Nanobody variants against a DUF3299 domain-containing protein

The target, a DUF3299 domain-containing protein from a Saprospiraceae bacterium: MKIINNKFRYAVLALILFQVCSLKAQGDWELLSKVSFKKMMDENMGFEVDFPLFSKDLQSRENTLVELRGFIIPTDGYKNQQEFVFSQFPYKNCFFCGGAGPETVIEVHTLKPILYTSEKITLRGKLKLNRSDLNRLMFQLSNAEKIDP

The starting binder, a nanobody: DVQLVESGGGLVQPGGSLRLSCAASGFNFEFKAMGWFRQAPGKEREFIGAIGGIRGNTYYAVSEKGRFTISRDNSKNTLYLQMNSLRPEDTAVYYCAALRLSLYPEYPESYDYWGQGTLVTVSS

Folding the sequences together gives this model.
Amino acid sequence: MKIINNKFRYAVLALILFQVCSLKAQGDWELLSKVSFKKMMDENMGFEVDFPLFSKDLQSRENTLVELRGFIIPTDGYKNQQEFVFSQFPYKNCFFCGGAGPETVIEVHTLKPILYTSEKITLRGKLKLNRSDLNRLMFQLSNAEKIDP
Amino acid sequence: DVQLVESGGGLVQPGGSLRLSCAASGFNFEFKAMGWFRQAPGKEREFIGAIGGIRGNTYYAVSEKGRFTISRDNSKNTLYLQMNSLRPEDTAVYYCAALRLSLYPEYPESYDYWGQGTLVTVSS
Repeated sequence: MKIINNKFRYAVLALILFQVCSLKAQGDWELLSKVSFKKMMDENMGFEVDFPLFSKDLQSRENTLVELRGFIIPTDGYKNQQEFVFSQFPYKNCFFCGGAGPETVIEVHTLKPILYTSEKITLRGKLKLNRSDLNRLMFQLSNAEKIDP
Repeated sequence: DVQLVESGGGLVQPGGSLRLSCAASGFNFEFKAMGWFRQAPGKEREFIGAIGGIRGNTYYAVSEKGRFTISRDNSKNTLYLQMNSLRPEDTAVYYCAALRLSLYPEYPESYDYWGQGTLVTVSS
């Protein structure tokens, strides 16, 4: 009788833990999607650009750890194994091929080299928001490391 | 040893057409978004348009009015700019460039590799 009750408790705990893992399946890409854009005139250059407006939820997560499950984008043949672009979607459907919005890509700076793989991987790192450098993506993942399943 | 080499410039009469080519080497061309710029004498470098990698989606400057067409042939590592209905105001040095992973293809600073340029002169 006591053994049967404990087995039920362990099954319930396993279901709860499985639910938590399922909620993290996409990682924090939904958080990154909490960005909007406004058109601003660049008076010096004479054209309009879309400038990112980070939500309060997104700003509150700046400098905190986030986890993202996605794909390495091999834009330069992946020569720099510690600095690369990471995408929510595979290369053919990624932002730079016109398949998705700019909120679906992030610049990654790793603690140690990560071997290239075309498989979906999970990265964990510190979220940085880029408000001012027009030559960088609007998101960076610093001190990043690969999380093994 | 990244290289971008433009060709196809020259003297053309108003109303004429030219096709510029940009030969690329030293990187995985099909993975790079590419752009075209021009610089008229005494002016800043002006964005014409950009083209994405594998899908080849194009994006043109708001001021562009459909006289120019960007295309690419990934099997030949070559970027093209077809220019039609040319006017004297189109006289400039034309540059191809390879885009860094930036949200702002309109800015020259968003590009990490540049060609040396090809001169287009539109004059009667």

Numbering runs sequentially along each chain, with no antibody scheme. Binding outcomes and structures here all come from computation, not experiment.

The nanobody uses all three binding loops. CDR1 lies by the target's Pro74, Thr75 and Asp76, and CDR2 by its stretch from Tyr91 to Gly99. CDR3 crosses the target's nonpolar Val85, Phe95, Phe96 and Leu134 to reach strands bearing Asp42, Phe47 and Val49. Each round mutates the working design, the best binder so far, and is compared with it.

Round 1 tries Leu101→Phe + Ser102→Asp in CDR3, and the variant ranks lower. Leu101 originally rests on the target's Val85 and Phe96, while Ser102 hydrogen-bonds to the backbone of target Leu134. The variant has no reliable modelled placement, so contacts cannot show which mutation is responsible.

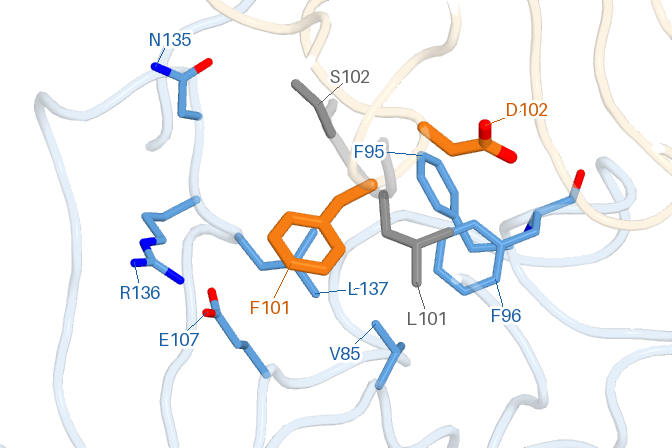
Leu101→Phe + Ser102→Asp near target Val85, Phe96 and Leu137, with old side chains gray, new ones orange and target residues blue. Here and below, any dashes link polar atoms that lie close in one sampled model; a bond that most other predictions lack is treated as absent in the text.

In round 2, Arg55→Ile + Tyr107→Thr, computed binding goes down. Arg55 in CDR2 hydrogen-bonds to target Asn93. Tyr107 in CDR3 hydrogen-bonds to target Asp42 and lies against Met45, Phe47, Val49 and Leu134. Threonine is probably too short to cover that patch, though the variant's pose is uncertain.

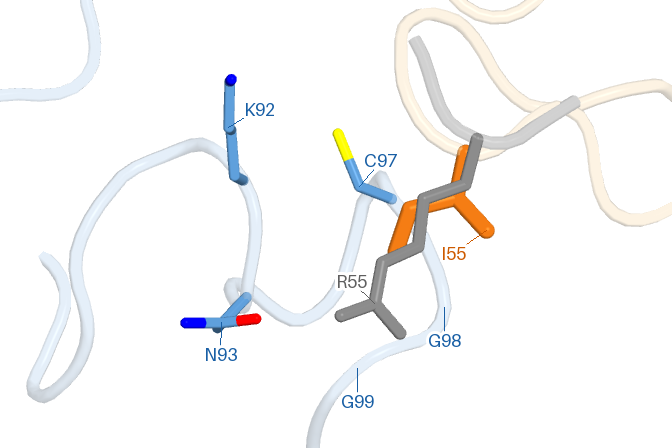
Arg55→Ile, overlaid on the earlier design's pose, near target Asn93, Cys97 and Gly99.

Round 3, Leu101→Gly + Glu109→Asp in CDR3, is computed to be unfavorable. Glycine removes the side chain that meets target Val85 and Phe96, whereas Glu109 only grazes target Asn135. Lost packing and a floppier loop are plausible causes, but there is no dependable pose to check.

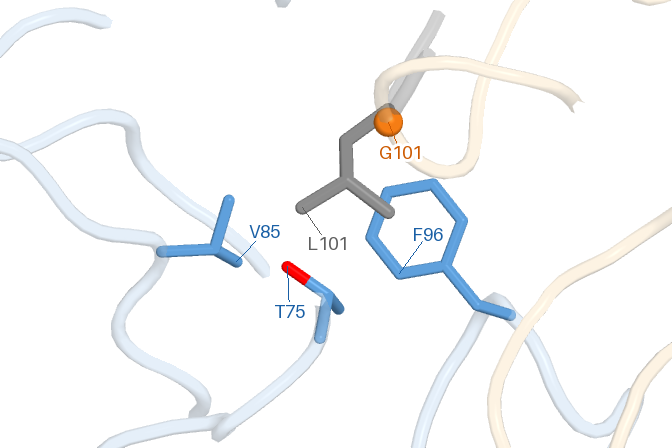
Leu101→Gly, overlaid on the earlier design's pose, near target Thr75, Val85 and Phe96.

With Ser102→Tyr + Tyr107→Leu, the round 4 variant is predicted to bind more weakly. Its contacts are unresolved. A bulky ring may not fit where serine meets the backbone of target Leu134, and leucine has no hydroxyl to offer target Asp42.

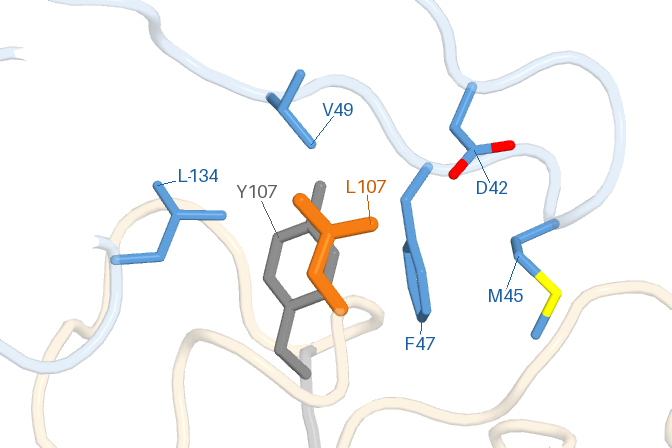
Tyr107→Leu among target Asp42, Met45, Phe47, Val49 and Leu134.

Round 5 pairs Ile54→Pro + Tyr107→His and ranks lower, leaving the start as the working design. The variant cannot be placed with confidence. Proline may distort CDR2 where Ile54 touches target Tyr91 and Cys97, and histidine is smaller and more polar than the tyrosine it replaces.

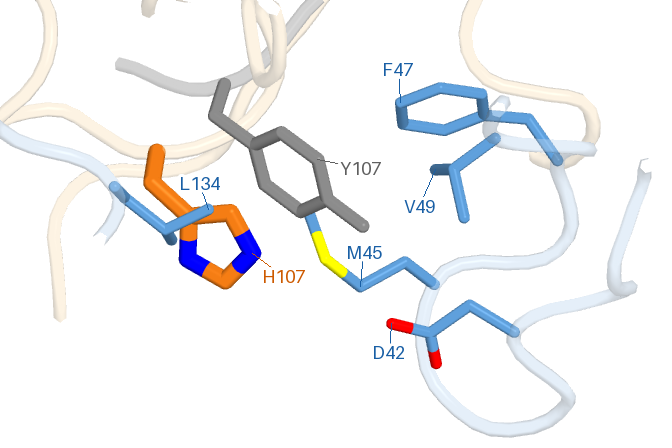
Tyr107→His beside target Asp42, Met45, Phe47 and Val49.

Round 6 makes Lys32→Arg + Ala33→Ile in CDR1, and computed binding goes up, so both enter the working design. Lys32's salt bridge with target Asp76 gives way to a glancing contact, and binder Tyr104 loses its hydrogen bond to the backbone of target Asp50. Ile33 brushes target Phe95 and Phe96, where alanine has no steady contact. Extra nonpolar surface may help, but these contacts do not clearly explain the gain.

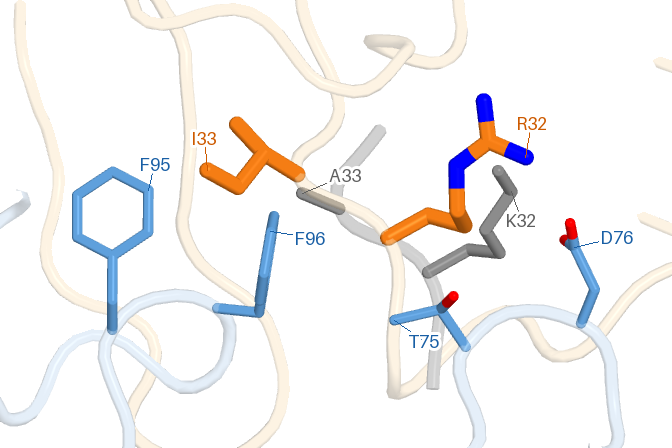
Lys32→Arg + Ala33→Ile near target Thr75, Asp76, Phe95 and Phe96.

Round 7, Leu101→Phe + Leu103→Ile, ranks higher and becomes the working design. By now Leu101 touches the target's Val85, Phe96, Glu107 and Leu137 and shares a backbone hydrogen bond with its Arg136. Phenylalanine trades Phe96 for packing against target Glu83 and Arg136 and keeps the rest. Ile103 retains leucine's target partners, Phe95, Pro102 and Met138.

Elsewhere, binder Arg100 leaves target Asn135 for a salt bridge with Glu83, and binder Arg32 settles against target Thr75. The ring may fill its site better, although neither mutation is tested alone. Since Phe101 also appears in round 1, that loss may reflect Asp102 or the different binder background.

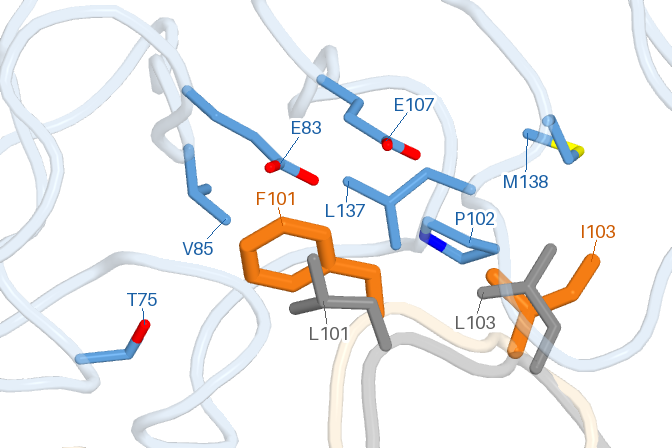
Leu101→Phe + Leu103→Ile near target Glu83, Val85, Pro102, Leu137 and Met138.

In round 8, Phe101→Ile + Ser110→Tyr sends computed binding sharply down. Ile101 keeps only target Val85 and Leu137, losing the backbone bond to Arg136, and binder Arg100 loses its salt bridge. Tyr110 leans on target Leu134 and Asn135 but lacks serine's hydrogen bond to the Leu134 backbone. Either change could account for the drop.

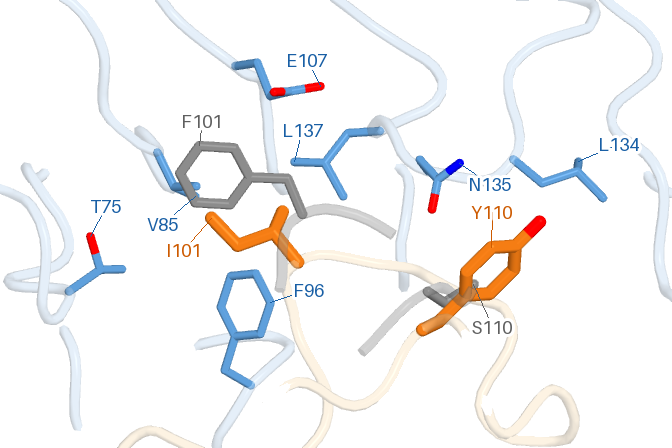
Phe101→Ile + Ser110→Tyr near target Val85, Leu134, Asn135 and Leu137.

Round 9 tries Arg55→His + Tyr107→Asn and ranks far lower. His55 keeps a backbone bond with target Cys97 and hydrogen-bonds to the Lys92 backbone in place of Asn93. Asn107 finds target Asn135 but gives up Asp42, Val49 and Leu134. New hydrogen bonds from binder Tyr104 and Ser110 apparently cannot offset the losses.

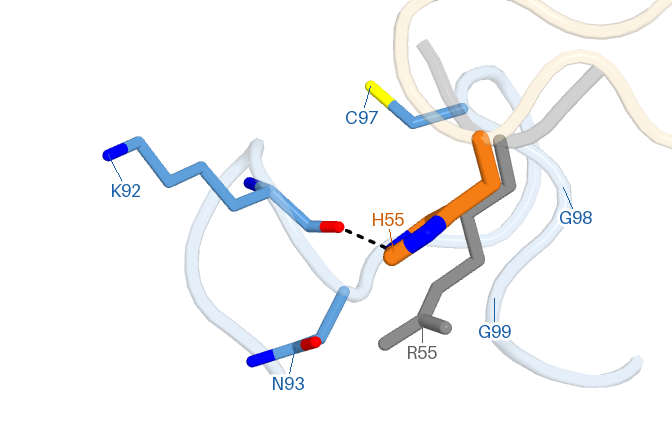
Arg55→His beside target Lys92, Asn93, Cys97 and Gly98.

The round 10 variant, Phe31→Tyr + Ser102→Met, is predicted to bind much more weakly. Tyrosine adds a hydroxyl where Phe31 meets target Thr75 and Tyr91, while methionine removes the hydroxyl that bonds to the backbone of target Leu134. Without a trustworthy pose, the cause stays open.

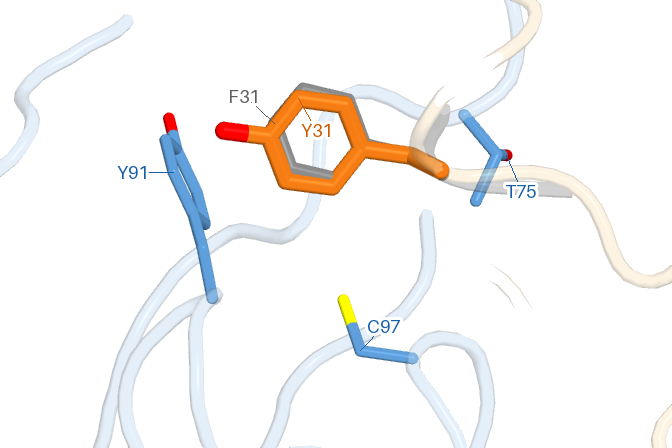
Phe31→Tyr, overlaid on the earlier design's pose, near target Thr75, Tyr91 and Cys97.

Round 11, Gly52→Thr + Arg55→Leu in CDR2, is computed to be favorable, and both mutations carry forward. Thr52 presses against target Gly98, which glycine only skims. Leu55 gives up target Asn93 and Gly99, keeps the backbone bond with Cys97, and lies against Cys97 and Gly98. Close packing here may be worth more than arginine's hydrogen bond, but the gain belongs to the pair.

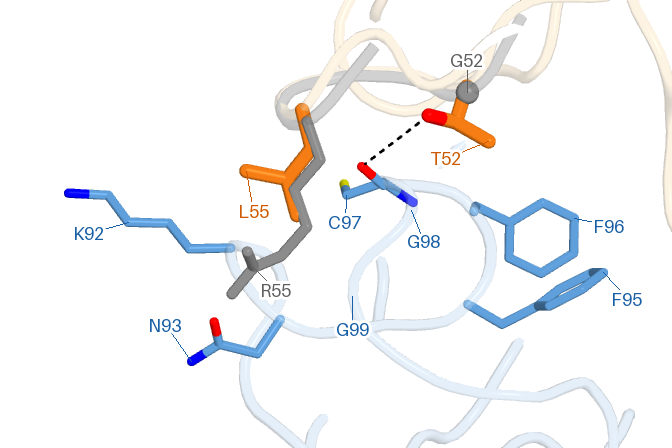
Gly52→Thr + Arg55→Leu near target Asn93, Phe96, Cys97 and Gly98.

With Phe31→Trp + Tyr104→Met in round 12, computed binding goes down. Trp31 gains target Ile73 and Phe96 but leaves Tyr91. Met104 keeps target Leu134 and exchanges Val49 for Phe51. The original rings may simply fit better, so reaching new neighbors need not be an improvement.

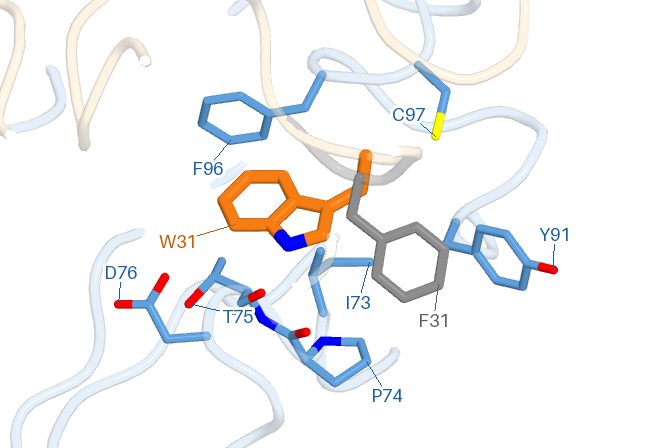
Phe31→Trp among target Ile73, Pro74, Thr75, Tyr91 and Phe96.

Round 13 makes Gly53→Phe + Ser110→Val and ranks far lower. Phe53 keeps glycine's backbone bond with target Phe96 and adds packing on Phe96 and Cys97. Val110 touches target Leu134 but cannot make serine's hydrogen bond. The binder's Asn28, Arg32 and Ile33 also lose contacts, which suggests that the added bulk may displace CDR1.

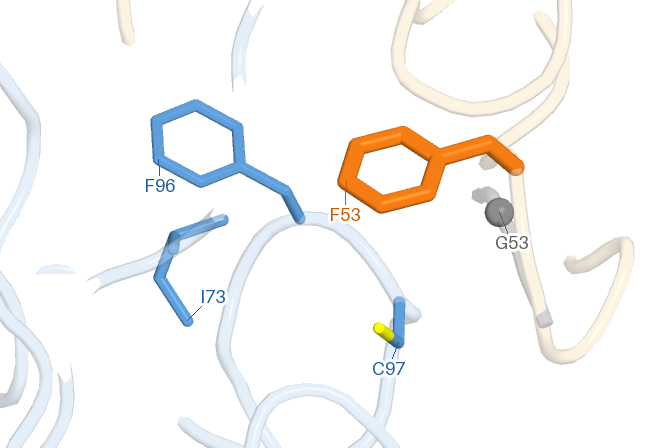
Gly53→Phe beside target Ile73, Phe96 and Cys97.

Asn28→Asp + Tyr107→Lys, in round 14, is computed to be strongly unfavorable. Asp28 loses asparagine's hydrogen bond to the backbone of target Pro74, probably because a carboxylate cannot donate one. Lys107 still touches target Met45, Phe47 and Leu134, but loses Val49 and, despite the complementary charge, Asp42.

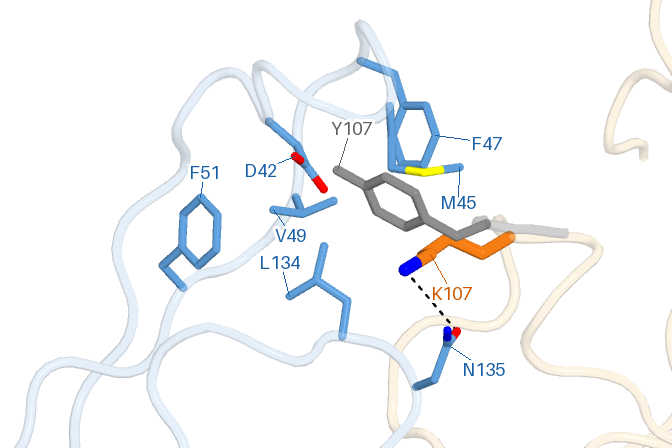
Tyr107→Lys among target Asp42, Met45, Phe47, Val49 and Leu134.

In round 15, Asn28→Glu + Ile103→Arg, computed binding falls steeply. No reliable pose emerges, but chemistry suggests reasons. Glutamate, like aspartate, lacks a donor for the target's Pro74 backbone, and arginine brings a charge to a position that faces its nonpolar Phe95, Pro102 and Met138.

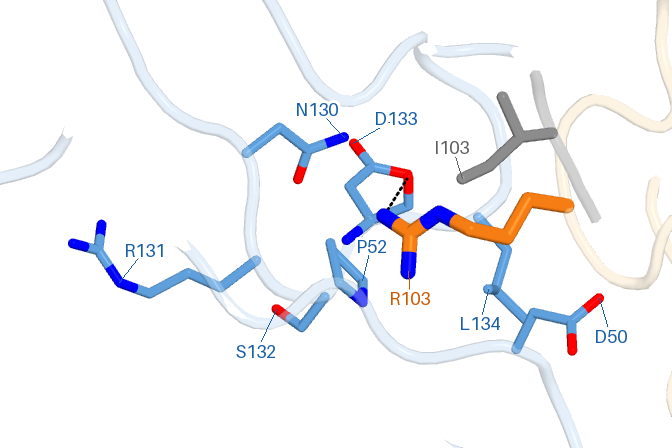
Ile103→Arg with target Asp50, Pro52, Arg131 and Leu134.

Round 16, Leu55→Ile + Arg100→Lys, ranks about the same, and the working design is unchanged. Ile55 reproduces leucine's contacts with target Cys97 and Gly98. Lys100 loses the salt bridge with target Glu83 but also avoids arginine's closeness to the like-charged target Arg136, effects that may cancel.

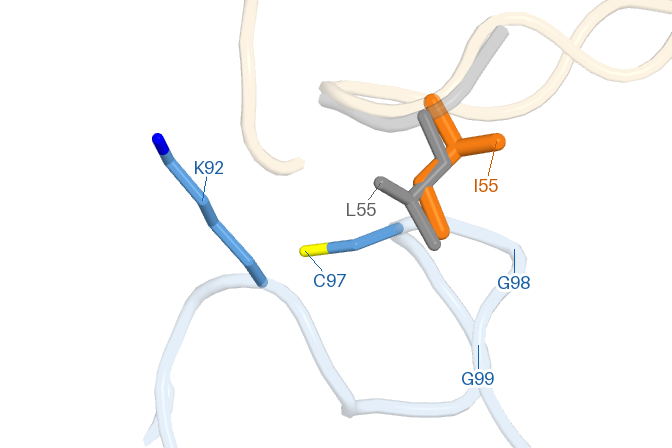
Leu55→Ile beside target Lys92, Cys97, Gly98 and Gly99.

Round 17 tries Arg100→His + Ile103→Thr, which is predicted to bind more weakly. His100 exchanges the salt bridge with target Glu83 for a hydrogen bond to Asn135. Thr103 keeps target Phe95 and Pro102 but loses Met138, and its hydroxyl may suit that nonpolar patch poorly.

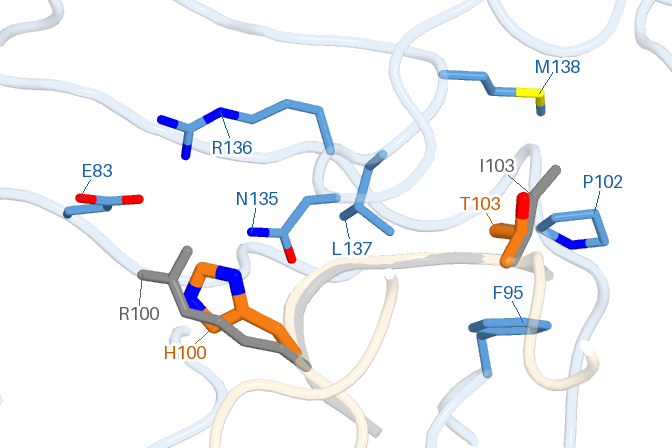
Arg100→His + Ile103→Thr near target Glu83, Phe95, Pro102, Asn135 and Met138.

Round 18, Gly53→Glu + Glu109→Tyr, ranks far lower. Glu53 loses the backbone bond with target Phe96 and makes only faint contact. Tyr109 rests on target Leu134 and Asn135 but no longer bonds to Asn135 through its backbone. These losses, and that of Ile103's contact with target Met138, may outweigh hydrogen bonds gained elsewhere in CDR3.

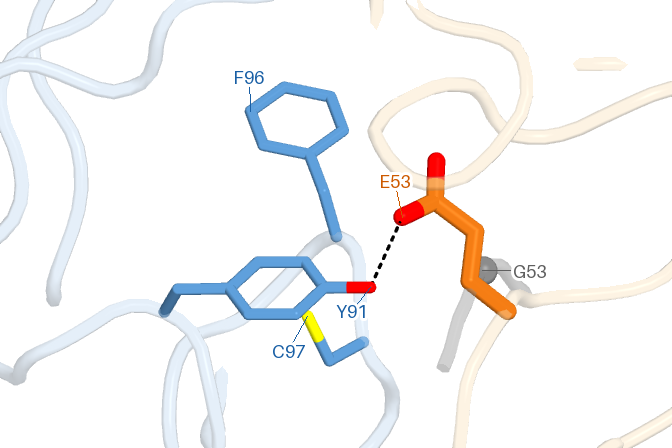
Gly53→Glu beside target Tyr91, Phe96 and Cys97.

The best design overall is the round 11 variant, carrying Lys32→Arg + Ala33→Ile + Gly52→Thr + Arg55→Leu + Leu101→Phe + Leu103→Ile. It ranks far higher than the start, and its interface is modelled with confidence.

Its sequence: DVQLVESGGGLVQPGGSLRLSCAASGFNFEFRIMGWFRQAPGKEREFIGAITGILGNTYYAVSEKGRFTISRDNSKNTLYLQMNSLRPEDTAVYYCAALRFSIYPEYPESYDYWGQGTLVTVSS

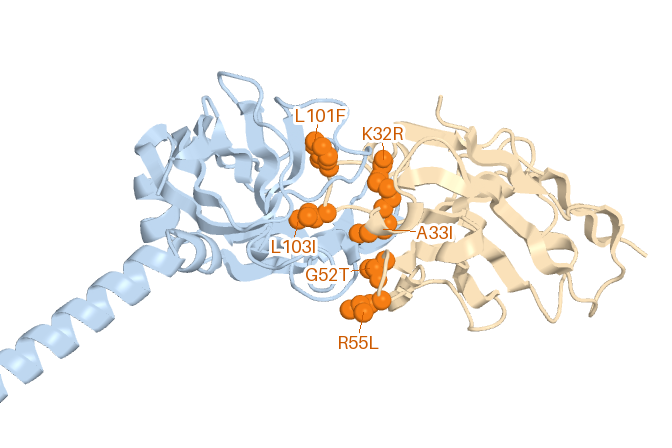
The whole final complex, with the target pale blue, the binder pale orange and side chains that differ from the start as orange spheres.

Because the mutations come in pairs, preferences at single positions are inferences. In CDR3, the predictions favor Phe101 against target Val85 and Leu137, a branched nonpolar residue at 103 against target Phe95, Pro102 and Met138, and Tyr104 against target Val49. Tyr107 supplies both a ring for the patch around target Phe47 and a hydroxyl for Asp42, and every variant replacing it ranks lower. Small hydroxyl side chains at binder positions 102 and 110 suit the backbone of target Leu134, while position 100 accepts arginine or lysine.

In CDR1, they favor a hydrogen-bond donor at 28, phenylalanine at 31, and Arg32 with Ile33, which in the final model form a salt bridge with target Asp76 and pack against its Phe95 and Phe96, respectively. In CDR2, they favor Thr52, Gly53 and aliphatic side chains at 54 and 55, with backbone bonds to target Phe96 and Cys97. The changes to avoid, by these predictions, are bulk or charge at binder position 53, acids at 28, polar or charged residues at 103, smaller side chains at 101, and replacement of Ser102, Tyr107 or Ser110.